# Editing a minibinder against ribosomal protein S3Ae

The target is 30S ribosomal protein S3Ae from a Candidatus Woesearchaeota archaeon.

Target sequence: MAVQSLQKKGRKKWYTISSTSHFKEKSLGETMAYEPENLIGRTVNVSMSNLTGNLRMQNVRINFKIKEVKDNTAFTEIVGYEVSPSHVRRIVRAGRDRVDVSLLKKTKDGVKVRVKPLLLTRFNTHKSARRDLKKKCEEFFDKLLKNLDYTTFVSELISNKVHVEMKQFLNKTYPLGGVEIRAMKKIEK

Starting binder: DDDDDDDDDYTLYILFYLGQKVLDDDNEYAKELIKELEKMLKKTKNEIFKDIYKFYIKVLKKLI

The two are predicted to dock like this:
Amino acid sequence: MAVQSLQKKGRKKWYTISSTSHFKEKSLGETMAYEPENLIGRTVNVSMSNLTGNLRMQNVRINFKIKEVKDNTAFTEIVGYEVSPSHVRRIVRAGRDRVDVSLLKKTKDGVKVRVKPLLLTRFNTHKSARRDLKKKCEEFFDKLLKNLDYTTFVSELISNKVHVEMKQFLNKTYPLGGVEIRAMKKIEK
Amino acid sequence: DDDDDDDDDYTLYILFYLGQKVLDDDNEYAKELIKELEKMLKKTKNEIFKDIYKFYIKVLKKLI
């Protein structure tokens, strides 16, 4: 009886991970897989400072997810935006109220996103004022996302346009000491 | 020589910087930044960035 030969496993290949057009398809590094299909769904978390070469942007991280592989390049989409917890702690000061908001909304093109705005009041605030701020913040994102595709929303998020517009909208009724968007996540299911 | 086709990397850096200045109500260099944004607006073919440039030009003019 001849011994059956073990089937030789394929070799892992290197693939270059590409960012998105927001970052001119800059390389996010390399990864290995036996088959290109095994890369789909993997995520890469990268600091904005590494993407732009600007150390002032160290507090923001972008989460990329591989959506397709062509030749030796794994193409991604942005699925997350995060501000570091240490930065969040630095911008919160004693004597101010921190208002955390978590919103689940859809963009114009139907992409579900979870957004977590962080509002910093100038002074300590009553419970009813905090509730009104959350409500106004939700109104802002309803108006914003009704008119924006996901790709555009991400562009405005990473350029701070969303932050500026949010502060302008909310300041009309309640002066804020600061605003931040501490997280955004694309919801795929 | 610098390549003008690197505008998108420069764009994100500039827009992030402008956002921080506007959030702090800081009008230092606002006139120079408006001039730079107007140059970028003429060069860009990206419609998303055009709208962002126009937004920041408008906001910076109010800070002066």

Every structure and binding effect described here is computed, not measured.

## Binder helix 3 and the acidic N-terminal loop

Step 1 makes the binder edits Tyr13→Lys and Phe55→Met, and predicted binding is far weaker. In the starting design, Tyr13 on helix 1 rests against target Asn54, while Phe55 on helix 3 lies across target Lys161, Val164 and Glu165. The variant cannot be placed reliably on the target. Losing either aromatic ring could be responsible, and the starting sequence remains the working design.

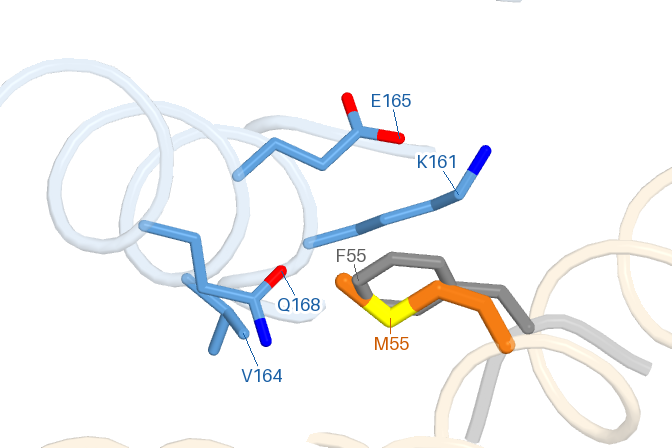
Binder Phe55→Met, with the old side chain in gray, the new one in orange, and target Lys161, Val164, Glu165 and Gln168 in blue. Only one of the repeated predictions is pictured each time, with dashes for its possible hydrogen bonds; only those that persist from model to model count as bonds in the text.

Step 2 tries Asp6→Gln and Asp7→Glu, leaving predicted binding about the same. Both sit in the binder's N-terminal loop, and neither holds a lasting contact with the target before or after. That probably explains why longer side chains and one less negative charge matter so little. Neither edit is kept.

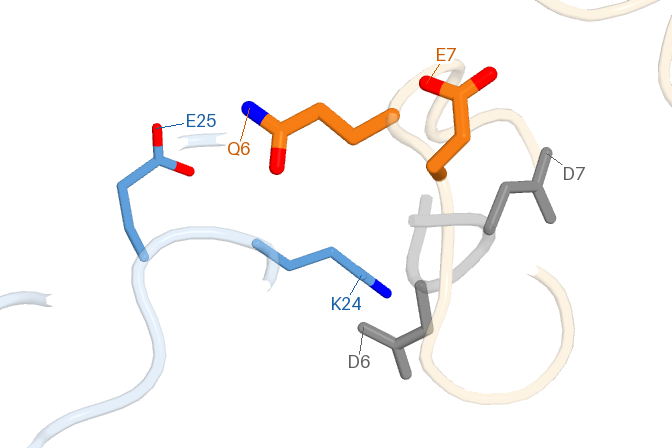
Binder Asp6→Gln and Asp7→Glu near target Lys24 and Glu25, with the old binder overlaid on the new pose.

Step 3 combines Asp6→Ser with Phe55→Glu and comes out behind in the prediction. No dependable pose emerges, and the pair is dropped. Binder Asp6 has no stable contact to lose, so suspicion falls on position 55, where a carboxylate would cover target Val164 poorly and could repel target Glu165.

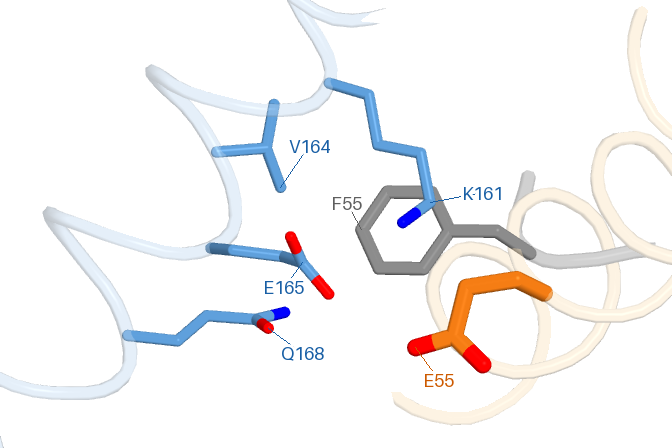
Binder Phe55→Glu overlaid on the earlier pose, beside target Lys161, Val164, Glu165 and Gln168.

In step 4, Phe55→Leu alone gives a poorer predicted binder. Its placement is uncertain even though leucine keeps the position hydrophobic. The likely reading is that the broad phenyl ring spans target Val164 and the aliphatic stems of target Lys161 and Glu165 better than a shorter, branched side chain can. The binder keeps Phe55.

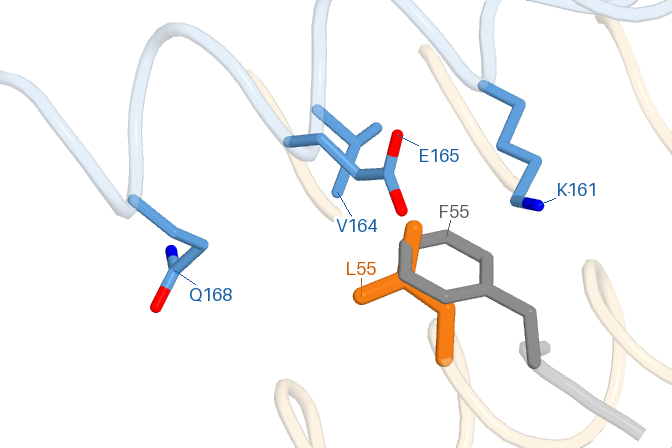
Binder Phe55→Leu facing target Lys161, Val164, Glu165 and Gln168.

## Along the target surface from Ser155 to Lys167

Step 5 introduces Leu15→Asp and Ile52→Val, which together are predicted to diminish binding sharply. In the working design, both residues meet target Ser159, Leu15 from helix 1 and Ile52 from helix 3, and Ile52 also touches target Ser155 and Glu156. The variant has no trustworthy pose and is set aside. Burying a charge and shortening a packed side chain could each hurt.

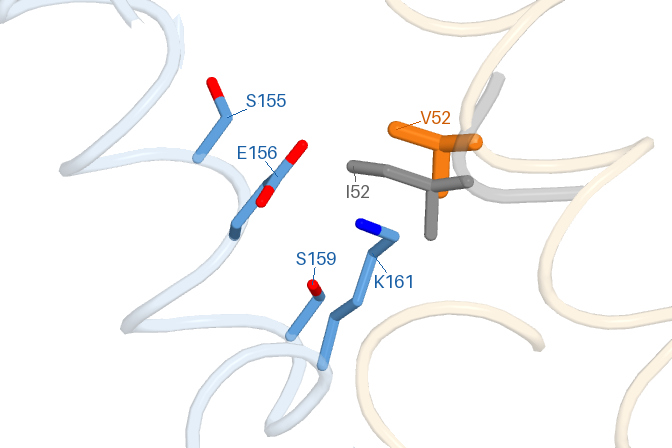
Binder Ile52→Val superimposed on the earlier pose, with target Ser155, Glu156, Ser159 and Lys161.

Step 6, Ile52→Trp, is computed to be strongly unfavorable. The isoleucine's fit against target Ser155, Glu156 and Ser159 gives way to an ill-defined complex. An indole is probably too bulky for this spot and would hold binder helix 3 off the surface, so isoleucine stays.

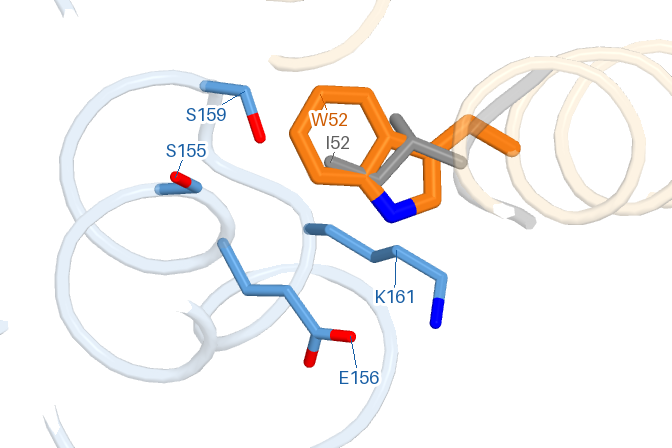
Binder Ile52→Trp among target Ser155, Glu156, Ser159 and Lys161.

With Asp6→Trp and Leu23→Tyr in step 7, predicted binding is weaker. Binder Leu23, on helix 1, nestles against target His163, Val164 and Lys167 and makes a backbone hydrogen bond to that lysine. A larger ring with a polar tip might disturb this arrangement, but the variant's pose is unresolved and the loop tryptophan could also contribute. Both edits are discarded.

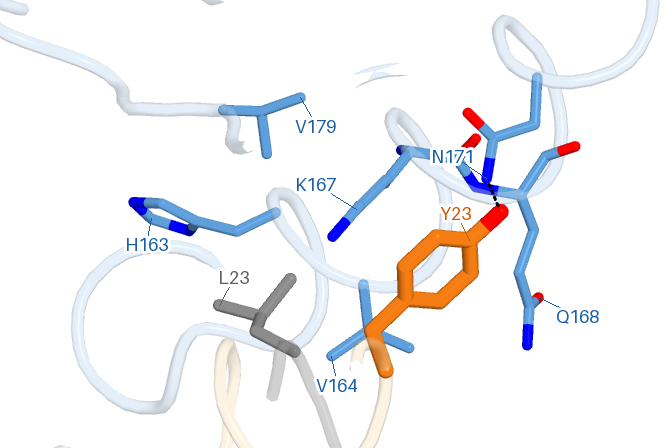
Binder Leu23→Tyr near target His163, Val164, Lys167 and Val179.

Step 8 pairs Asp7→His with Phe55→Asp and comes out far behind in the prediction. No reliable complex forms, and the working design is unchanged. Binder Asp7 has no regular partner, so the more plausible cause is replacing the ring over target Val164 with a short, charged group close to target Glu165.

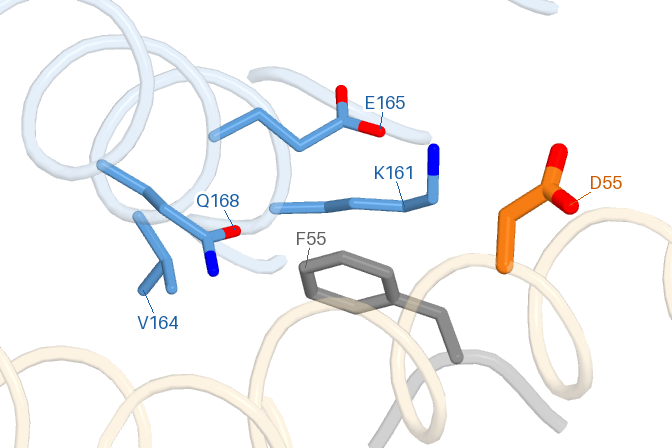
Binder Phe55→Asp opposite target Lys161, Val164, Glu165 and Gln168.

## The target loops around Asn54 and Lys24

Step 9 makes Tyr13→Ala and Phe16→Tyr, and the result is a better predicted binder. On binder helix 1, Ala13 still touches target Asn54, so that contact does not need a ring. Binder Tyr16 keeps the packing against target Met57 and Asn160 and the backbone hydrogen bond to Asn160, and it now reaches target Val60 too. The gain could come from that longer reach, from less crowding at position 13, or both. Both edits enter the working design.

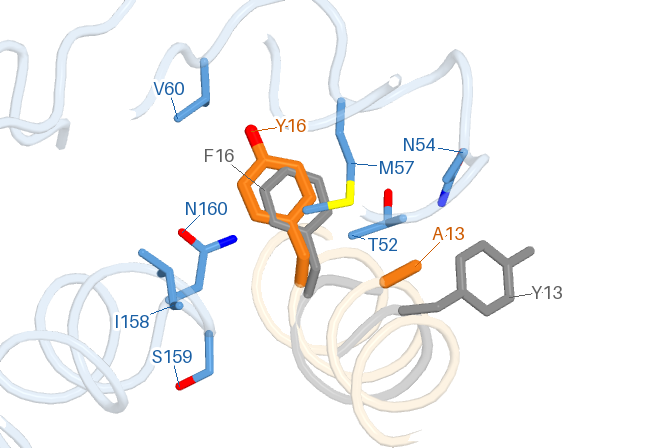
Binder Tyr13→Ala and Phe16→Tyr with target residues including Asn54, Met57, Val60 and Asn160.

Step 10 tests Asp7→Glu alone, and the prediction hardly moves. Binder Asp7 only grazes target Lys24, and the glutamate finds no persistent partner despite its extra length. A loop position this loosely engaged seems to contribute little, and the edit is not retained.

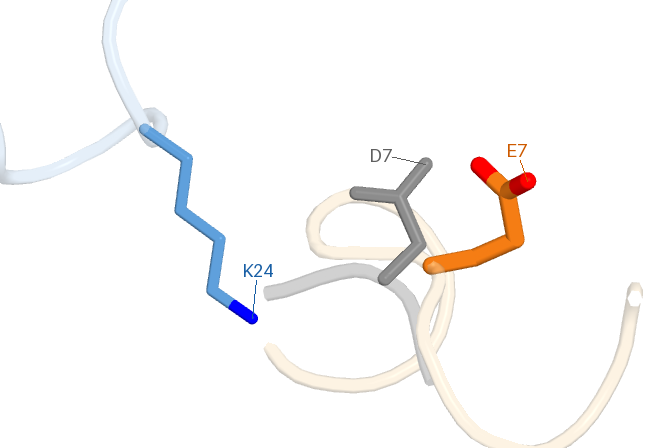
Binder Asp7→Glu near target Lys24.

Step 11, Tyr17→Asn, is predicted to boost binding. The tyrosine on binder helix 1 leans on target Arg56, whereas the asparagine hydrogen-bonds to target Asn54. As the only edit, it accounts for the gain. A compact amide that can both donate and accept hydrogen bonds appears to suit this polar loop better than a large ring. Asn17 joins the working design.

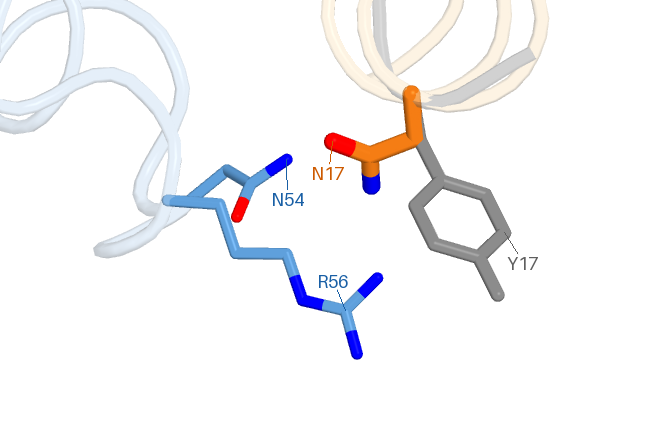
Binder Tyr17→Asn beside target Asn54 and Arg56.

Step 12 brings Asp8→Glu and Leu12→Met, with essentially no change in predicted binding. On binder helix 1, Glu8 turns a glancing contact with target Lys24 into a salt bridge. Binder Met12 retains the leucine's contacts with target Phe23 and Ile158 and adds target Ser155. The cost of ordering more flexible side chains and desolvating charges may cancel these additions. Neither edit is carried forward.

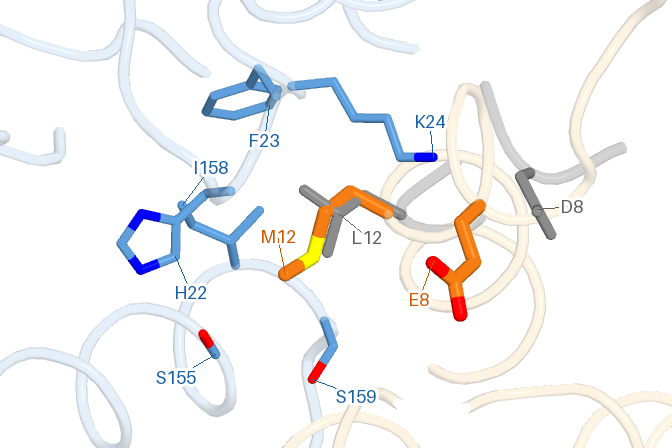
Binder Asp8→Glu and Leu12→Met with target residues including Phe23, Lys24, Ser155 and Ile158.

## Binder helix 3 and the target stretch around Lys161

In step 13, Lys58→Arg is computed to be roughly neutral. This position on binder helix 3 makes no sustained target contact with either side chain, and the positive charge is conserved. The working design keeps its lysine.

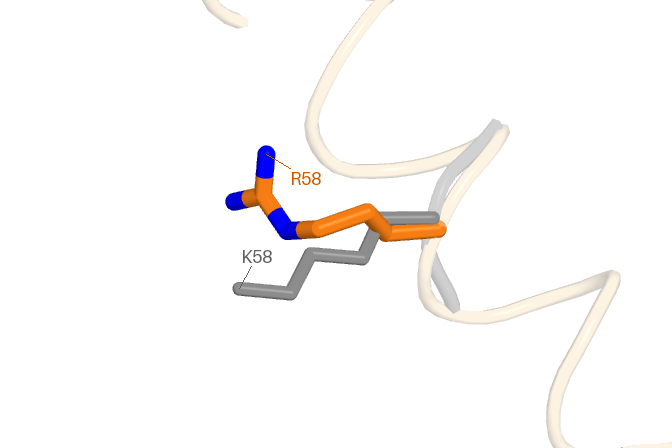
Binder Lys58→Arg, with no target residue close enough to draw.

Step 14 couples Asp8→Glu with Tyr56→Phe, and predicted binding is much weaker. In the working design, Asp8 brushes target Lys24, while Tyr56 hydrogen-bonds to the backbone of target Ser159, Asn160 and Lys161. Phenylalanine lacks the hydroxyl needed for those bonds, and the variant cannot be positioned with confidence. Since binder Glu8 is tolerated in step 12, the missing hydroxyl is the likelier cause, though it is not tested alone. The pair is rejected.

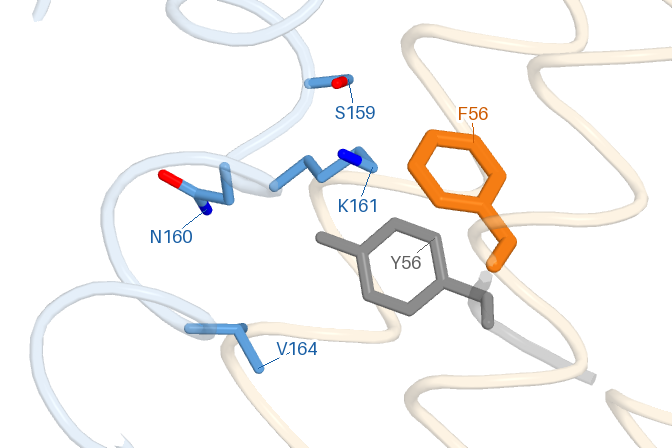
Binder Tyr56→Phe overlaid on the earlier pose, with target Ser159, Asn160, Lys161 and Val164.

Step 15, Tyr10→Phe with Phe55→Leu, yields a far poorer predicted binder. It has no settled pose and is not kept. Removing the ring from target Lys161, Val164 and Glu165 probably hurts as it does in step 4. Binder Tyr10, on helix 1, has no consistent target contact, so the contacts do not explain why this drop is larger.

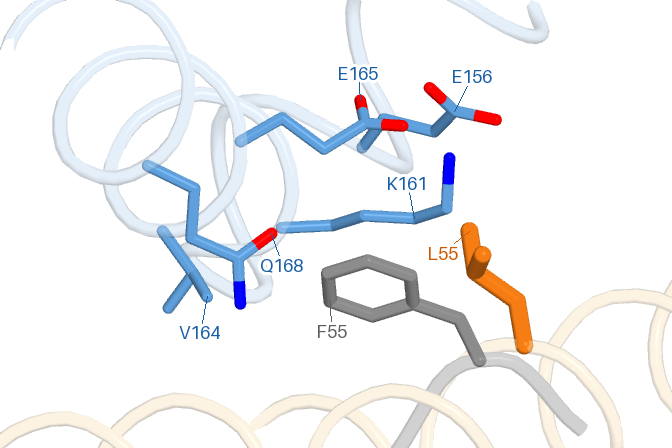
Binder Phe55→Leu superimposed on the earlier pose, near target Glu156, Lys161, Val164, Glu165 and Gln168.

Step 16 puts Ala13→Gly alongside Phe55→Leu, a combination computed to be highly unfavorable. The binding mode is again unclear. Besides the lost ring at binder position 55, glycine removes the methyl group next to target Asn54 and may loosen binder helix 1. Its share of the loss is unknown, and neither edit is adopted.

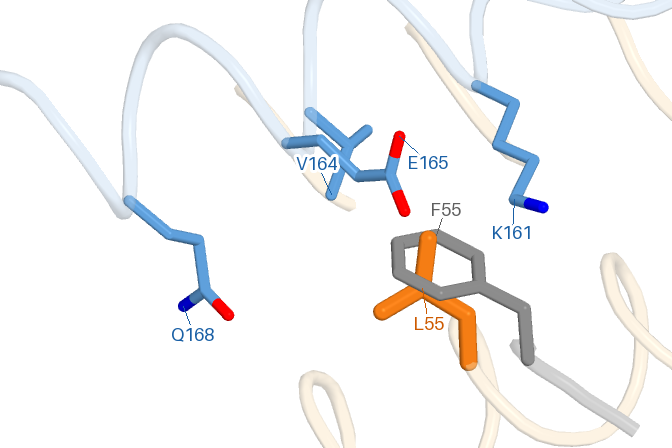
Binder Phe55→Leu against target Lys161, Val164, Glu165 and Gln168.

## The binder's periphery and the patch at target Val164

Step 17 makes Glu36→Arg and Phe49→His, and it comes out ahead in the prediction. Neither position, on binder helices 2 and 3 respectively, keeps a stable target contact before or after. Elsewhere, binder Leu12 gains packing against target Thr52 and Met57. A small shift in how the helices sit together could produce that, but the contacts show neither the mechanism nor which edit matters. Both pass into the working design.

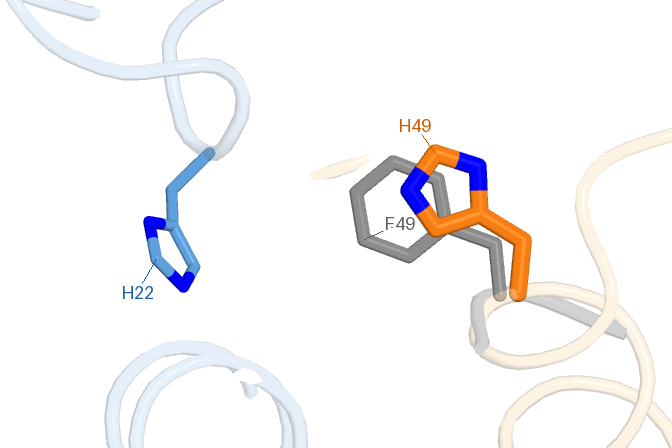
Binder Phe49→His with target His22 nearby.

Step 18 tries Leu23→Phe and Phe55→Met, which are predicted to diminish binding greatly. No credible pose results. Phenylalanine may crowd the leucine's place against target His163, Val164 and Lys167, while methionine offers no flat face to target Lys161, Val164 and Glu165. The two effects cannot be separated, and the working design stands.

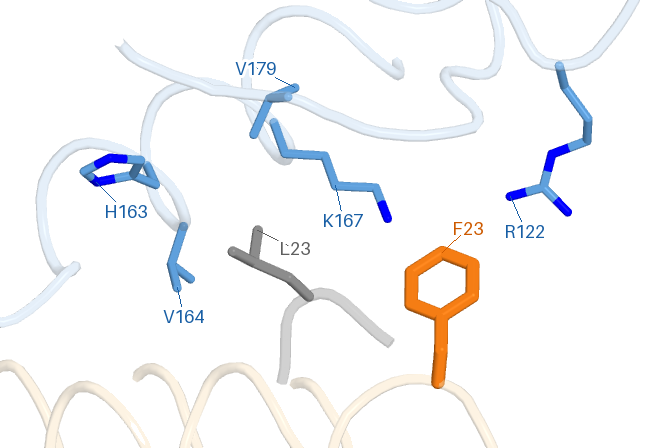
Binder Leu23→Phe overlaid on the earlier pose, with target Arg122, His163, Val164, Lys167 and Val179.

## The interface as a whole

The best design carries Tyr13→Ala, Phe16→Tyr, Tyr17→Asn, Glu36→Arg and Phe49→His. It is a far better predicted binder than the start, and its interface is modelled with confidence.

Final binder: DDDDDDDDDYTLAILYNLGQKVLDDDNEYAKELIKRLEKMLKKTKNEIHKDIYKFYIKVLKKLI

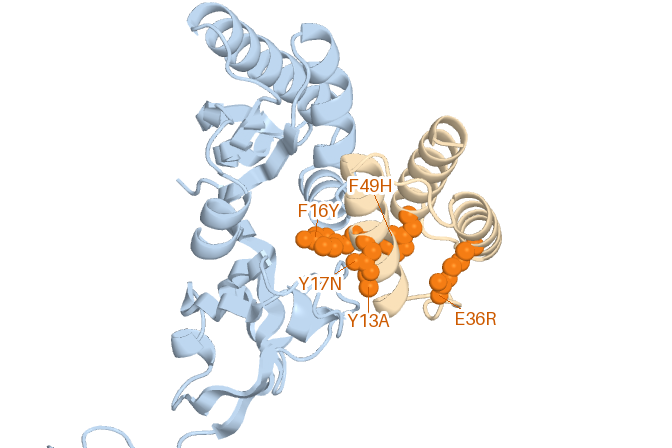
The final complex, with the target in pale blue, the binder in pale orange and the side chains that differ from the start as orange spheres.

The predictions favor a binder that holds the target's Thr152 to Lys167 stretch with helices 1 and 3. On binder helix 3, they favor isoleucine at 52 against target Ser155, Glu156 and Ser159, a phenyl ring at 55 over target Val164, and a tyrosine at 56 whose hydroxyl reaches the target backbone. Single edits support the first two choices, while the third is inferred from a pair.

On binder helix 1, the favored design has leucines at 12, 15 and 23, although methionine appears tolerated at 12. Facing the target's Asn54 to Val60 segment, it has a small Ala13 and an aromatic Tyr16, which arrive together, and a hydrogen-bonding Asn17, which helps on its own. Binder Arg36 and His49 are favored as a pair, apparently indirectly.

The predictions argue against replacing the ring at binder position 55 or putting a very bulky residue at 52. Paired edits also suggest avoiding loss of the hydroxyl at 56, an acid at 15 and aromatics at 23. Conservative changes at binder positions 6, 7 and 58 bring no predicted gain, nor does the variant with an added salt bridge to target Lys24.